Substitutions in a minibinder against a DUF559 domain-containing protein

A lone tryptophan, set in a helix among arginines and leucines, marks this site on the target, a DUF559 domain-containing protein. The binder is a helical miniprotein of 68 residues.

Target sequence: MPHAKVKPQHREHARQMRKALTDAELKFWNAVRAHRLDGLSFRRQLPVAGYIVDFACPSHKIIVELDGFQHAEDAAAAYDRQRTRTLEELGWTVLRFWNDDILKDIDNVCLHIIRTAEENQP

Starting binder: SEELKREMFDMVQEIDDEAERRPDLFPYEDRAFRIILEFLEIPSPAGKEAKLRELQAVYREWEAALAQ

A model of the two together, with the target as the first chain:
């Protein structure tokens, strides 16, 4: 079967398809962007193992995922467990925070990440 | 109001998307993030509209700088 290549000049279209930041994601990204959190280098919307993760610090193998209030459904929970297991098998530490924790208690979230980075130093 | 917030988030996201490629434009990113975080904390509609106008001005300056 023939394979089509997507040309880079469609960046405007790809930008429009990018997931919009939530309030919590905006607040979190502001805390970690440009090495503001203990000098750690974070990336957002990073592709890893076929998933797009919210935030990642590759040098310390840390993934940060932000969650809204969730009602547990079996299929959604199974997908989340598989995603986490796959990422952890590749050596990532996956940290999940509630959006309310980001919005109301960013300092403790940042402290937890710093402590994890200290544990994950190469 | 949700349309307003979405429009502001889109502008900030565009500025942030270019920041890695254009680190000389980080001051615009810093201004944009300050404005939108203040917007989230303002209770009055008039204050929120003032923040929109502030961000639009930053965005226009950023667009001009990006084109250079």
């Amino acid at each position: 079967m023939p394979h089509a290549k997507v040309k880079p000049q469609h960046r405007e279209h790809a930008r429009q398809m990018r997931k919009a930041l939530t309030d919590a994601e905006l607040k979190f990204w502001n805390a970690v962007r440009a090495h503001r959190l203990d000098g750690l280098s974070f990336r957002r919307q990073l592709p890893v193992a076929g998933y797009i993760v919210d935030f990642a610090c590759p040098s310390h193998k840390i993934i940060v995922e932000l969650d809204g209030f969730q009602h547990a459904e079996d299929a959604a929970a199974a997908y989340d467990r598989q995603r986490t297991r796959t990422l952890e098998e590749l050596g990532w530490t996956v940290l999940r925070f509630w959006n309310d924790d980001i919005l109301k208690d960013i300092d403790n979230v940042c402290l937890h990440i710093i402590r994890t980075a200290e544990e994950n130093q190469p | 109001s949700e349309e307003l917030k979405r429009e502001m988030f889109d502008m900030v996201q565009e500025i942030d998307d270019e920041a890695e490629r254009r680190p000389d434009l980080f001051p615009y990113e810093d201004r944009a993030f300050r404005i939108i975080l203040e917007f989230l904390e303002i209770p009055s509609p008039a204050g929120k509209e003032a923040k929109l106008r502030e961000l639009q001005a930053v965005y226009r300056e950023w667009e001009a700088a990006l084109a250079q």

Every structure and outcome here is computed, and none has been confirmed by experiment. Substitutions are always in the binder, and each variant is made from and compared with the parent sequence, the best design up to that point.

Is binding to the target preserved in the p.Glu14Trp/p.Phe33Asn variant? Glu14 forms a salt bridge with target Arg15, and Phe33 rests against target Leu26, Trp29, Asn30 and Arg33.

Prediction: No, it's reduced, and the parent sequence stays. The variant cannot be placed reliably on the target. Losing the ring, the charge pair or both may be responsible.

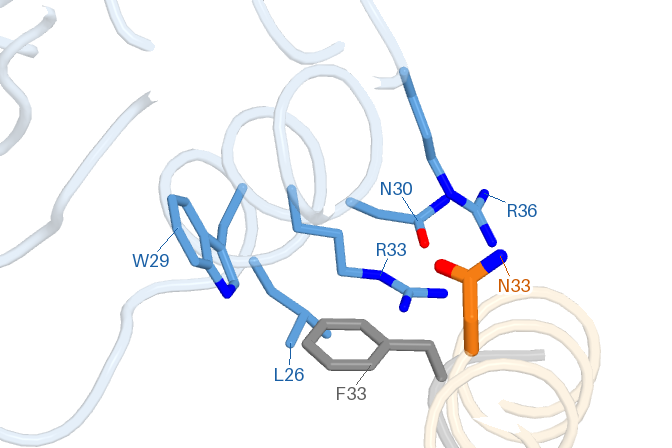
The p.Phe33Asn substitution laid onto the earlier pose, with the old side chain gray, the new one orange, and target Leu26, Trp29, Asn30 and Arg33 blue. The close-ups each come from a single predicted structure, whose polar contacts are dashed; the description keeps to bonds found in a majority of the models.

Does p.Gln13Met weaken or strengthen the association with the target? Gln13, in the first helix, only grazes target Arg18, Lys19, Ala20, Leu21 and Arg44.

Prediction: Strengthens it greatly, and this becomes the parent sequence. Met13 lies against target Arg18 and the binder shifts. Binder Arg6 gains a hydrogen bond to that arginine's backbone, while Phe9 trades target Asp23 and Leu26 for Arg18 and Lys19. A flexible, nonpolar side chain probably fits this target loop better than an amide.

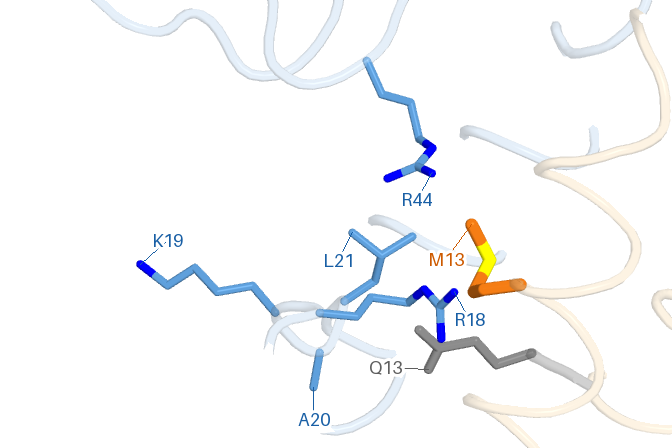
The p.Gln13Met substitution beside target Arg18, Lys19, Ala20, Leu21 and Arg44.

Is p.Asp10Ala something I'd regret ordering, binding-wise? Asp10 touches target Arg15 and pairs with target Arg18.

Prediction: Not really; binding is about unchanged, though the substitution is not kept. Ala10 makes no lasting contact, and the pose shifts, bringing Phe9 onto target Leu26 and Met13 onto target Leu21. These gains may offset the contacts lost around target Arg18.

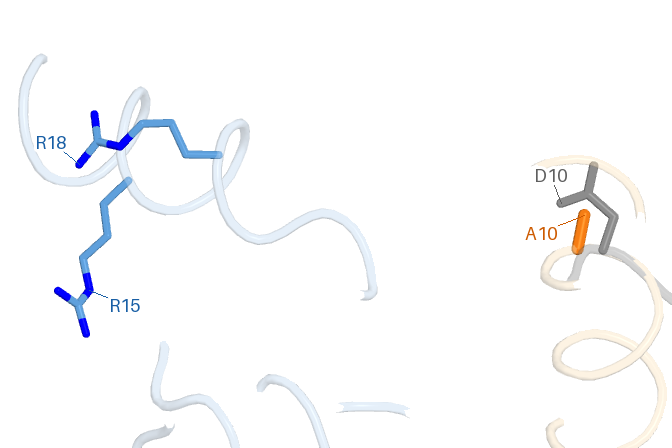
The p.Asp10Ala substitution with target Arg15 and Arg18.

Is binding preserved in p.Arg6Lys/p.Phe33Tyr? Arg6 hydrogen-bonds to the backbone of target Arg15 and Arg18, while Phe33 sits against the target's Trp29 and its neighbors.

Prediction: No, it's reduced. Lys6 keeps the bond to target Arg15 and touches Ala20 but loses Arg18. Tyr33 retains the ring's contacts and adds a hydrogen bond to target Trp29. The cost could lie in the lost backbone bond or in accommodating the hydroxyl.

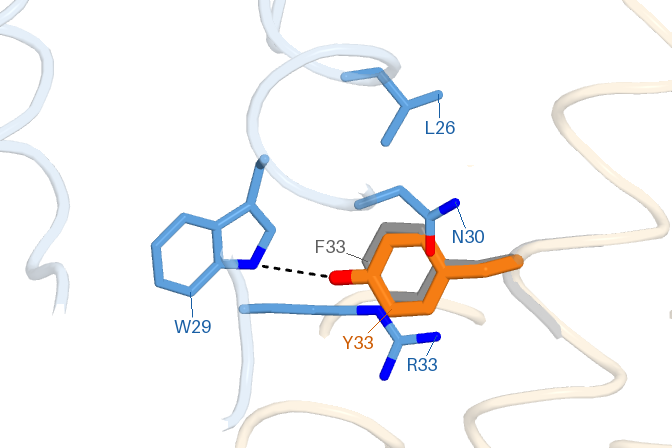
The p.Phe33Tyr substitution among target Leu26, Trp29, Asn30 and Arg33.

Does p.Leu40Gly/p.Glu63Leu weaken or strengthen the association? Leu40, in the second helix, leans on target Asp23, and Glu63, in the third, pairs with target Arg11.

Prediction: Weakens it severely. Gly40 hardly reaches the target, Leu63 has no stable partner, and Phe33 leaves target Leu26. Glycine may loosen the helix as well as remove packing, but its effect cannot be separated from the lost salt bridge.

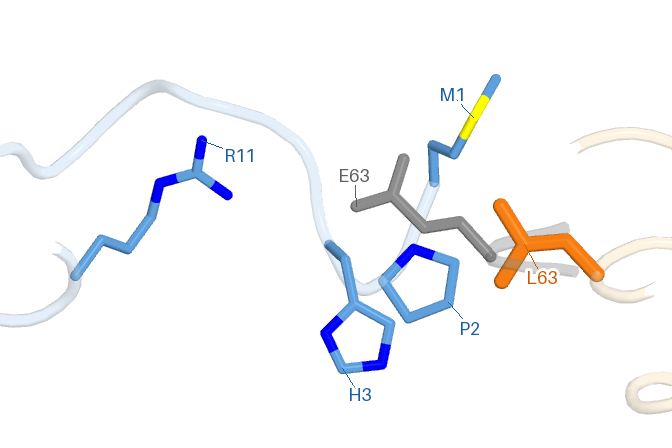
The p.Glu63Leu substitution near target Met1, Pro2, His3 and Arg11.

Would I regret ordering p.Met13Asp? Met13 lies along target Arg18.

Prediction: Probably; binding gets much worse. No dependable arrangement of the complex emerges. Although an acid looks attractive beside arginine, this position seems to need nonpolar reach, which the short, charged aspartate lacks.

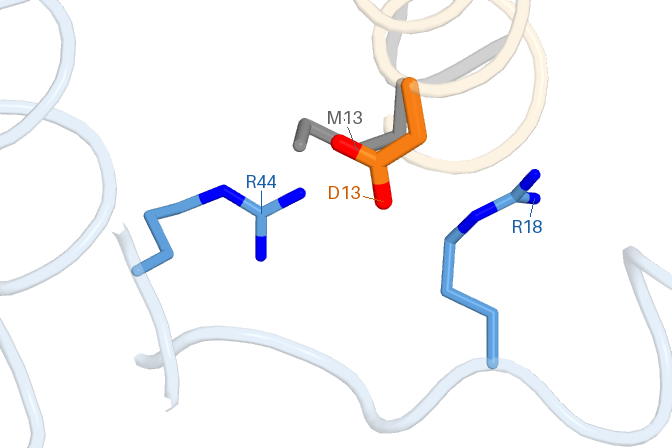
The p.Met13Asp substitution laid onto the earlier pose, with target Arg18 and Arg44.

Is binding preserved in p.Leu37Arg/p.Glu63Leu? Leu37 nestles against target Leu26, Lys27 and Asn30, and Glu63 pairs with target Arg11.

Prediction: No, it's sharply reduced, and the binder's placement becomes uncertain. An arginine beside target Lys27 could be repelled. However, p.Glu63Leu also appeared in an earlier large loss, so the blame cannot be assigned to position 37 alone.

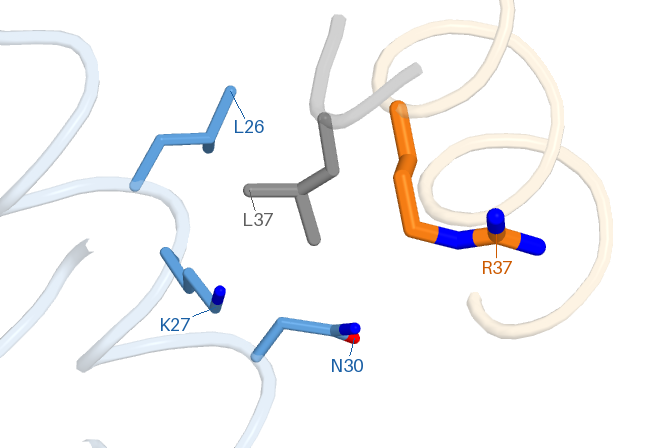
The p.Leu37Arg substitution with target Leu26, Lys27 and Asn30.

Does p.Phe9Val/p.Glu29Gln weaken or strengthen the association? Phe9 covers the target loop from Arg18 to Leu21, and Glu29 forms a salt bridge with target Arg33.

Prediction: Strengthens it, and both substitutions enter the parent sequence. Val9 only brushes target Leu21 and Leu26, while Gln29 hydrogen-bonds to target Arg33. Met13 moves from target Arg18 to Leu21. The smaller valine may give methionine room to settle, though neither substitution is tested alone.

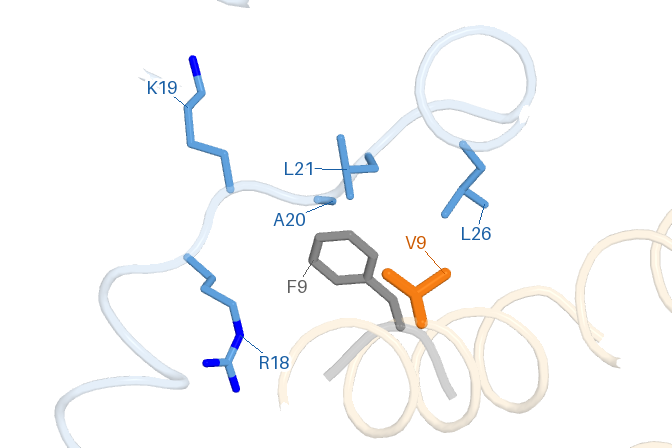
The p.Phe9Val substitution beside target Arg18, Lys19, Ala20, Leu21 and Leu26.

Is p.Asp10Ala/p.Gln29Glu an order I'd regret? Asp10 touches target Arg15, and Gln29 hydrogen-bonds to target Arg33.

Prediction: Not really; binding is much the same, and the parent sequence stands. Ala10 loses its hold, while Glu29 restores the salt bridge. Unless the two effects cancel, charge at binder position 29 matters little.

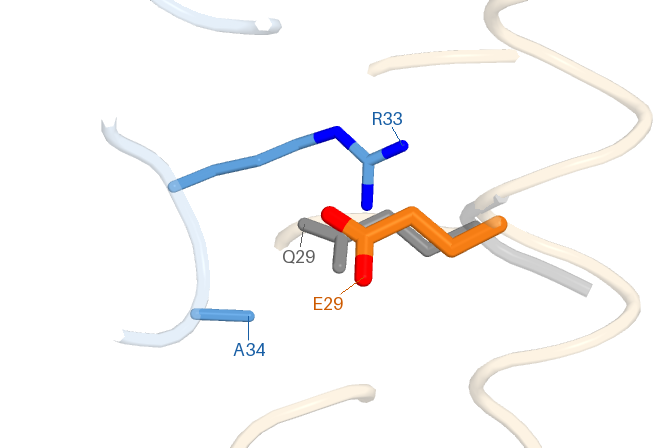
The p.Gln29Glu substitution with target Arg33 and Ala34.

Is binding preserved in p.Phe33Ser? In this parent sequence, Phe33 contacts target Trp29, Asn30 and Arg33.

Prediction: No, it's greatly reduced, and the model finds no convincing placement. This single substitution isolates the ring's importance: a small, polar serine presumably leaves the surface around the target tryptophan uncovered.

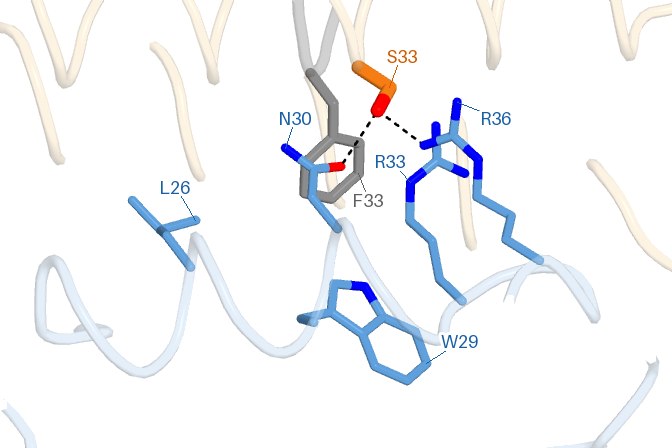
The p.Phe33Ser substitution among target Leu26, Trp29, Asn30 and Arg33.

Does p.Glu14Ile/p.Asp17Lys weaken or strengthen the association? Glu14 now only skims target Arg15 and Arg18, whereas Asp17 forms salt bridges with target Arg18 and Arg44.

Prediction: Does neither, so the parent sequence is retained. Neither new residue holds a contact, Asp10 leaves target Arg15, and Asp16 loses its bridge to target Arg44. The contacts do not explain this tolerance, though salt bridges exposed to water often contribute little.

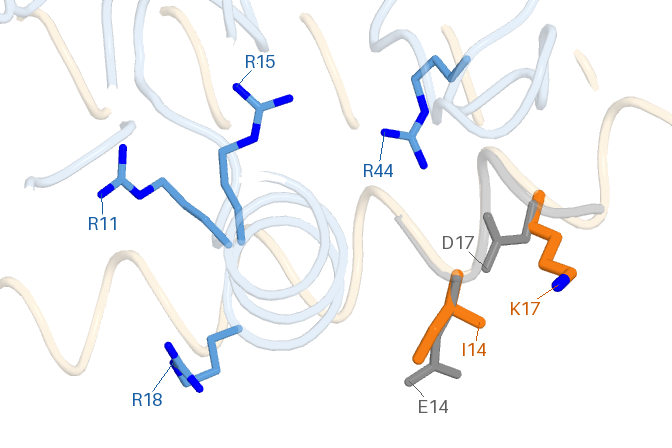
The p.Glu14Ile/p.Asp17Lys substitutions with target Arg11, Arg15, Arg18 and Arg44.

Would I regret ordering p.Asp10Thr/p.Leu37Phe? Asp10 meets target Arg15, and Leu37 fits against target Leu26, Lys27 and Asn30.

Prediction: Probably; binding gets far worse. Thr10 just grazes target Arg18. Phe37 keeps leucine's partners, but Leu40 lifts off target Asp23. Since position 10 tolerates alanine, crowding by the larger ring is the likelier, though unproven, cause.

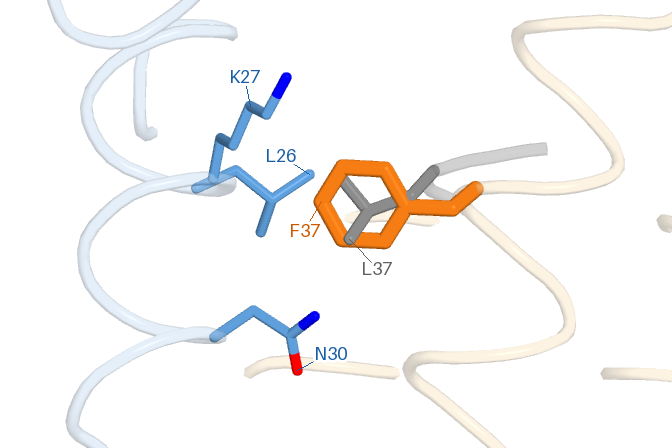
The p.Leu37Phe substitution against target Leu26, Lys27 and Asn30.

Is binding preserved in p.Gln29Gly? Gln29 lies against target Arg33 and hydrogen-bonds to it.

Prediction: Yes, essentially preserved, but the substitution is not carried forward. Gly29 scarcely reaches that arginine, and Asp16 loses its bridge to target Arg44. The side chain at binder position 29 appears dispensable.

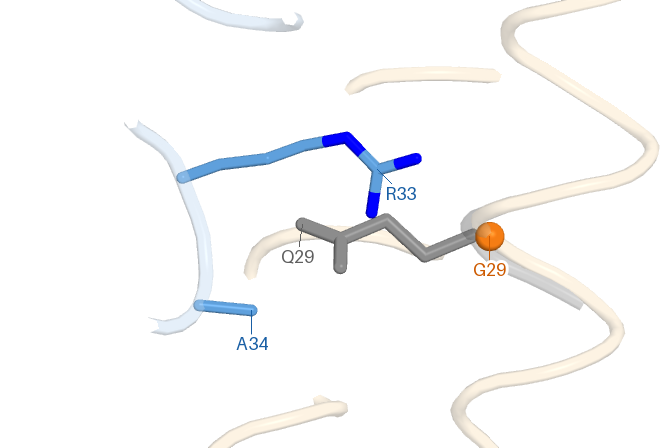
The p.Gln29Gly substitution near target Arg33 and Ala34.

Does p.Asp10Trp weaken or strengthen the association? Asp10 rests on target Arg15.

Prediction: Does neither, and the parent sequence stays. Trp10 finds no consistent partner, suggesting that its bulk is tolerated without adding useful packing.

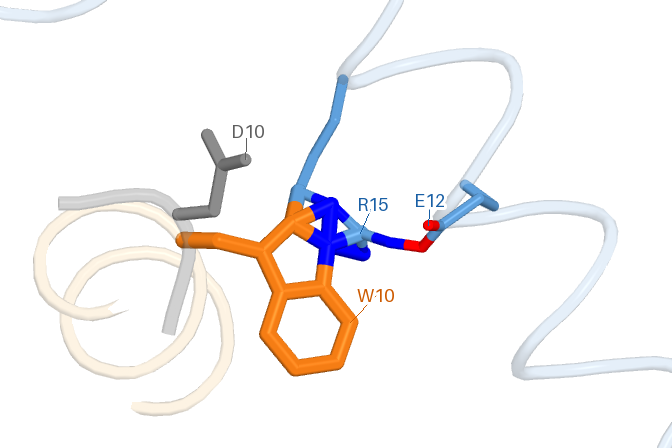
The p.Asp10Trp substitution near target Glu12 and Arg15.

Is p.Asp16Ser/p.Asp30Glu something I'd regret ordering? Asp16 touches and hydrogen-bonds to target Trp29 and pairs with target Arg44. Asp30 pairs with target Arg33.

Prediction: Probably; binding gets worse. Ser16 keeps only the hydrogen bond, while Glu30 keeps its salt bridge. Leu37 loses target Leu26 and Lys27, and Asp10 loses target Arg15. Because other variants shed the bridge to target Arg44 harmlessly, reduced packing seems the better explanation.

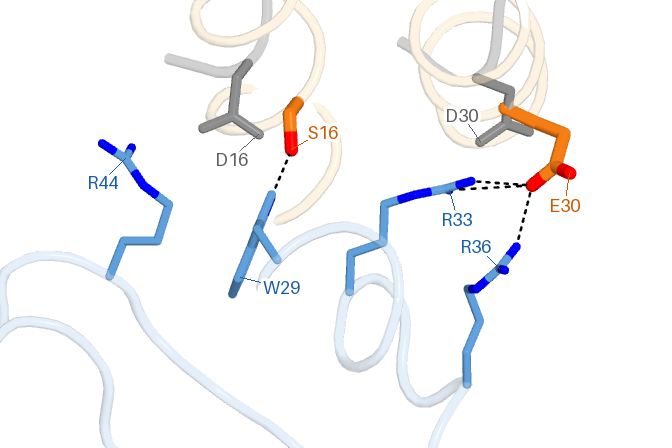
The p.Asp16Ser/p.Asp30Glu substitutions with target Trp29, Arg33, Arg36 and Arg44.

Is binding preserved in p.Phe33Thr/p.Glu63Ser? Phe33 covers target Trp29, Asn30 and Arg33, while Glu63 has no persistent contact in this parent sequence.

Prediction: No, it's greatly reduced, with no trustworthy bound structure. Loss of the ring is the probable cause, given the similar outcome with p.Phe33Ser alone.

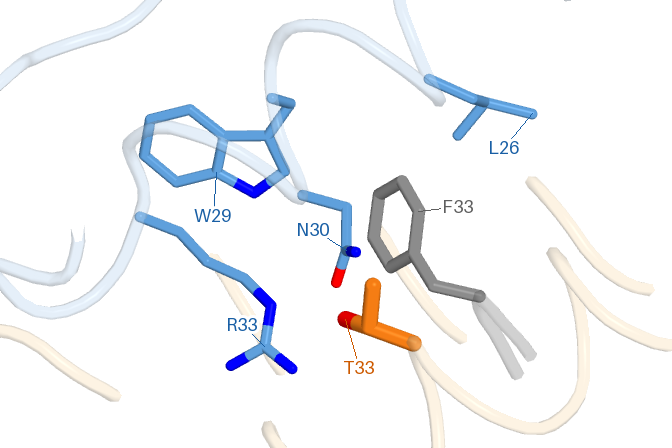
The p.Phe33Thr substitution among target Leu26, Trp29, Asn30 and Arg33.

Does p.Asp10Gln/p.Glu14Asp weaken or strengthen the association? Asp10 touches target Arg15, and Glu14 makes only glancing contact with target Arg15 and Arg18.

Prediction: Strengthens it, and both substitutions are kept. Gln10 stays on target Arg15 and adds hydrogen bonding to Arg18, including through the backbone. Asp14 touches target Arg11 and forms salt bridges with Arg15 and Arg18. Met13 gains target Arg18 and Ala20 while leaving Arg44, and binder Tyr59 hydrogen-bonds to target Arg11. Together, the longer amide and shorter acid may match the spacing of these arginines better.

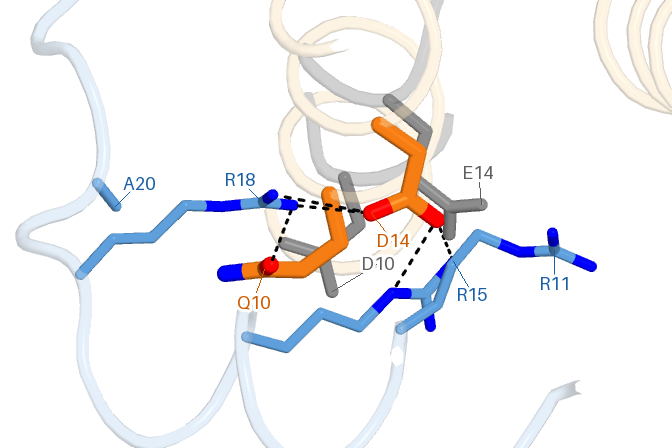
The p.Asp10Gln/p.Glu14Asp substitutions with target Arg11, Arg15, Arg18 and Ala20.

The best design overall carries p.Phe9Val/p.Asp10Gln/p.Gln13Met/p.Glu14Asp/p.Glu29Gln. Its interface is modelled with confidence, and it is predicted to bind far better than the starting binder.

Final sequence: SEELKREMVQMVMDIDDEAERRPDLFPYQDRAFRIILEFLEIPSPAGKEAKLRELQAVYREWEAALAQ

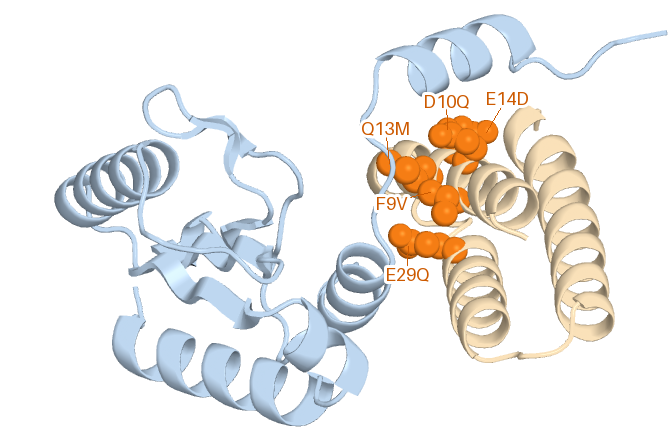
The whole final complex, with the target pale blue, the binder pale orange, and side chains that differ from the start as orange spheres.

The predictions favor a binder with nonpolar anchors and a polar rim. The clearest anchors are methionine at position 13, against target Arg18, Ala20 and Leu21, and phenylalanine at 33, against target Trp29, Asn30 and Arg33. Binder Ile36, Leu37 and Leu40 extend the packing along the target helix, although Ile36 is never varied and the leucines change only alongside other residues. Paired substitutions also favor Val9 with Gln29, Gln10 with Asp14, and keeping Asp16, Asp30 and Glu63, which face target Trp29, Arg33 and Arg11 respectively.

The predictions disfavor aspartate at binder position 13 and small polar residues at 33, and, less certainly, arginine or phenylalanine at 37 and glycine at 40. Positions 10, 14, 17 and 29 tolerate quite different side chains. Rich as this site is in arginine, close fit appears to matter more than added negative charge.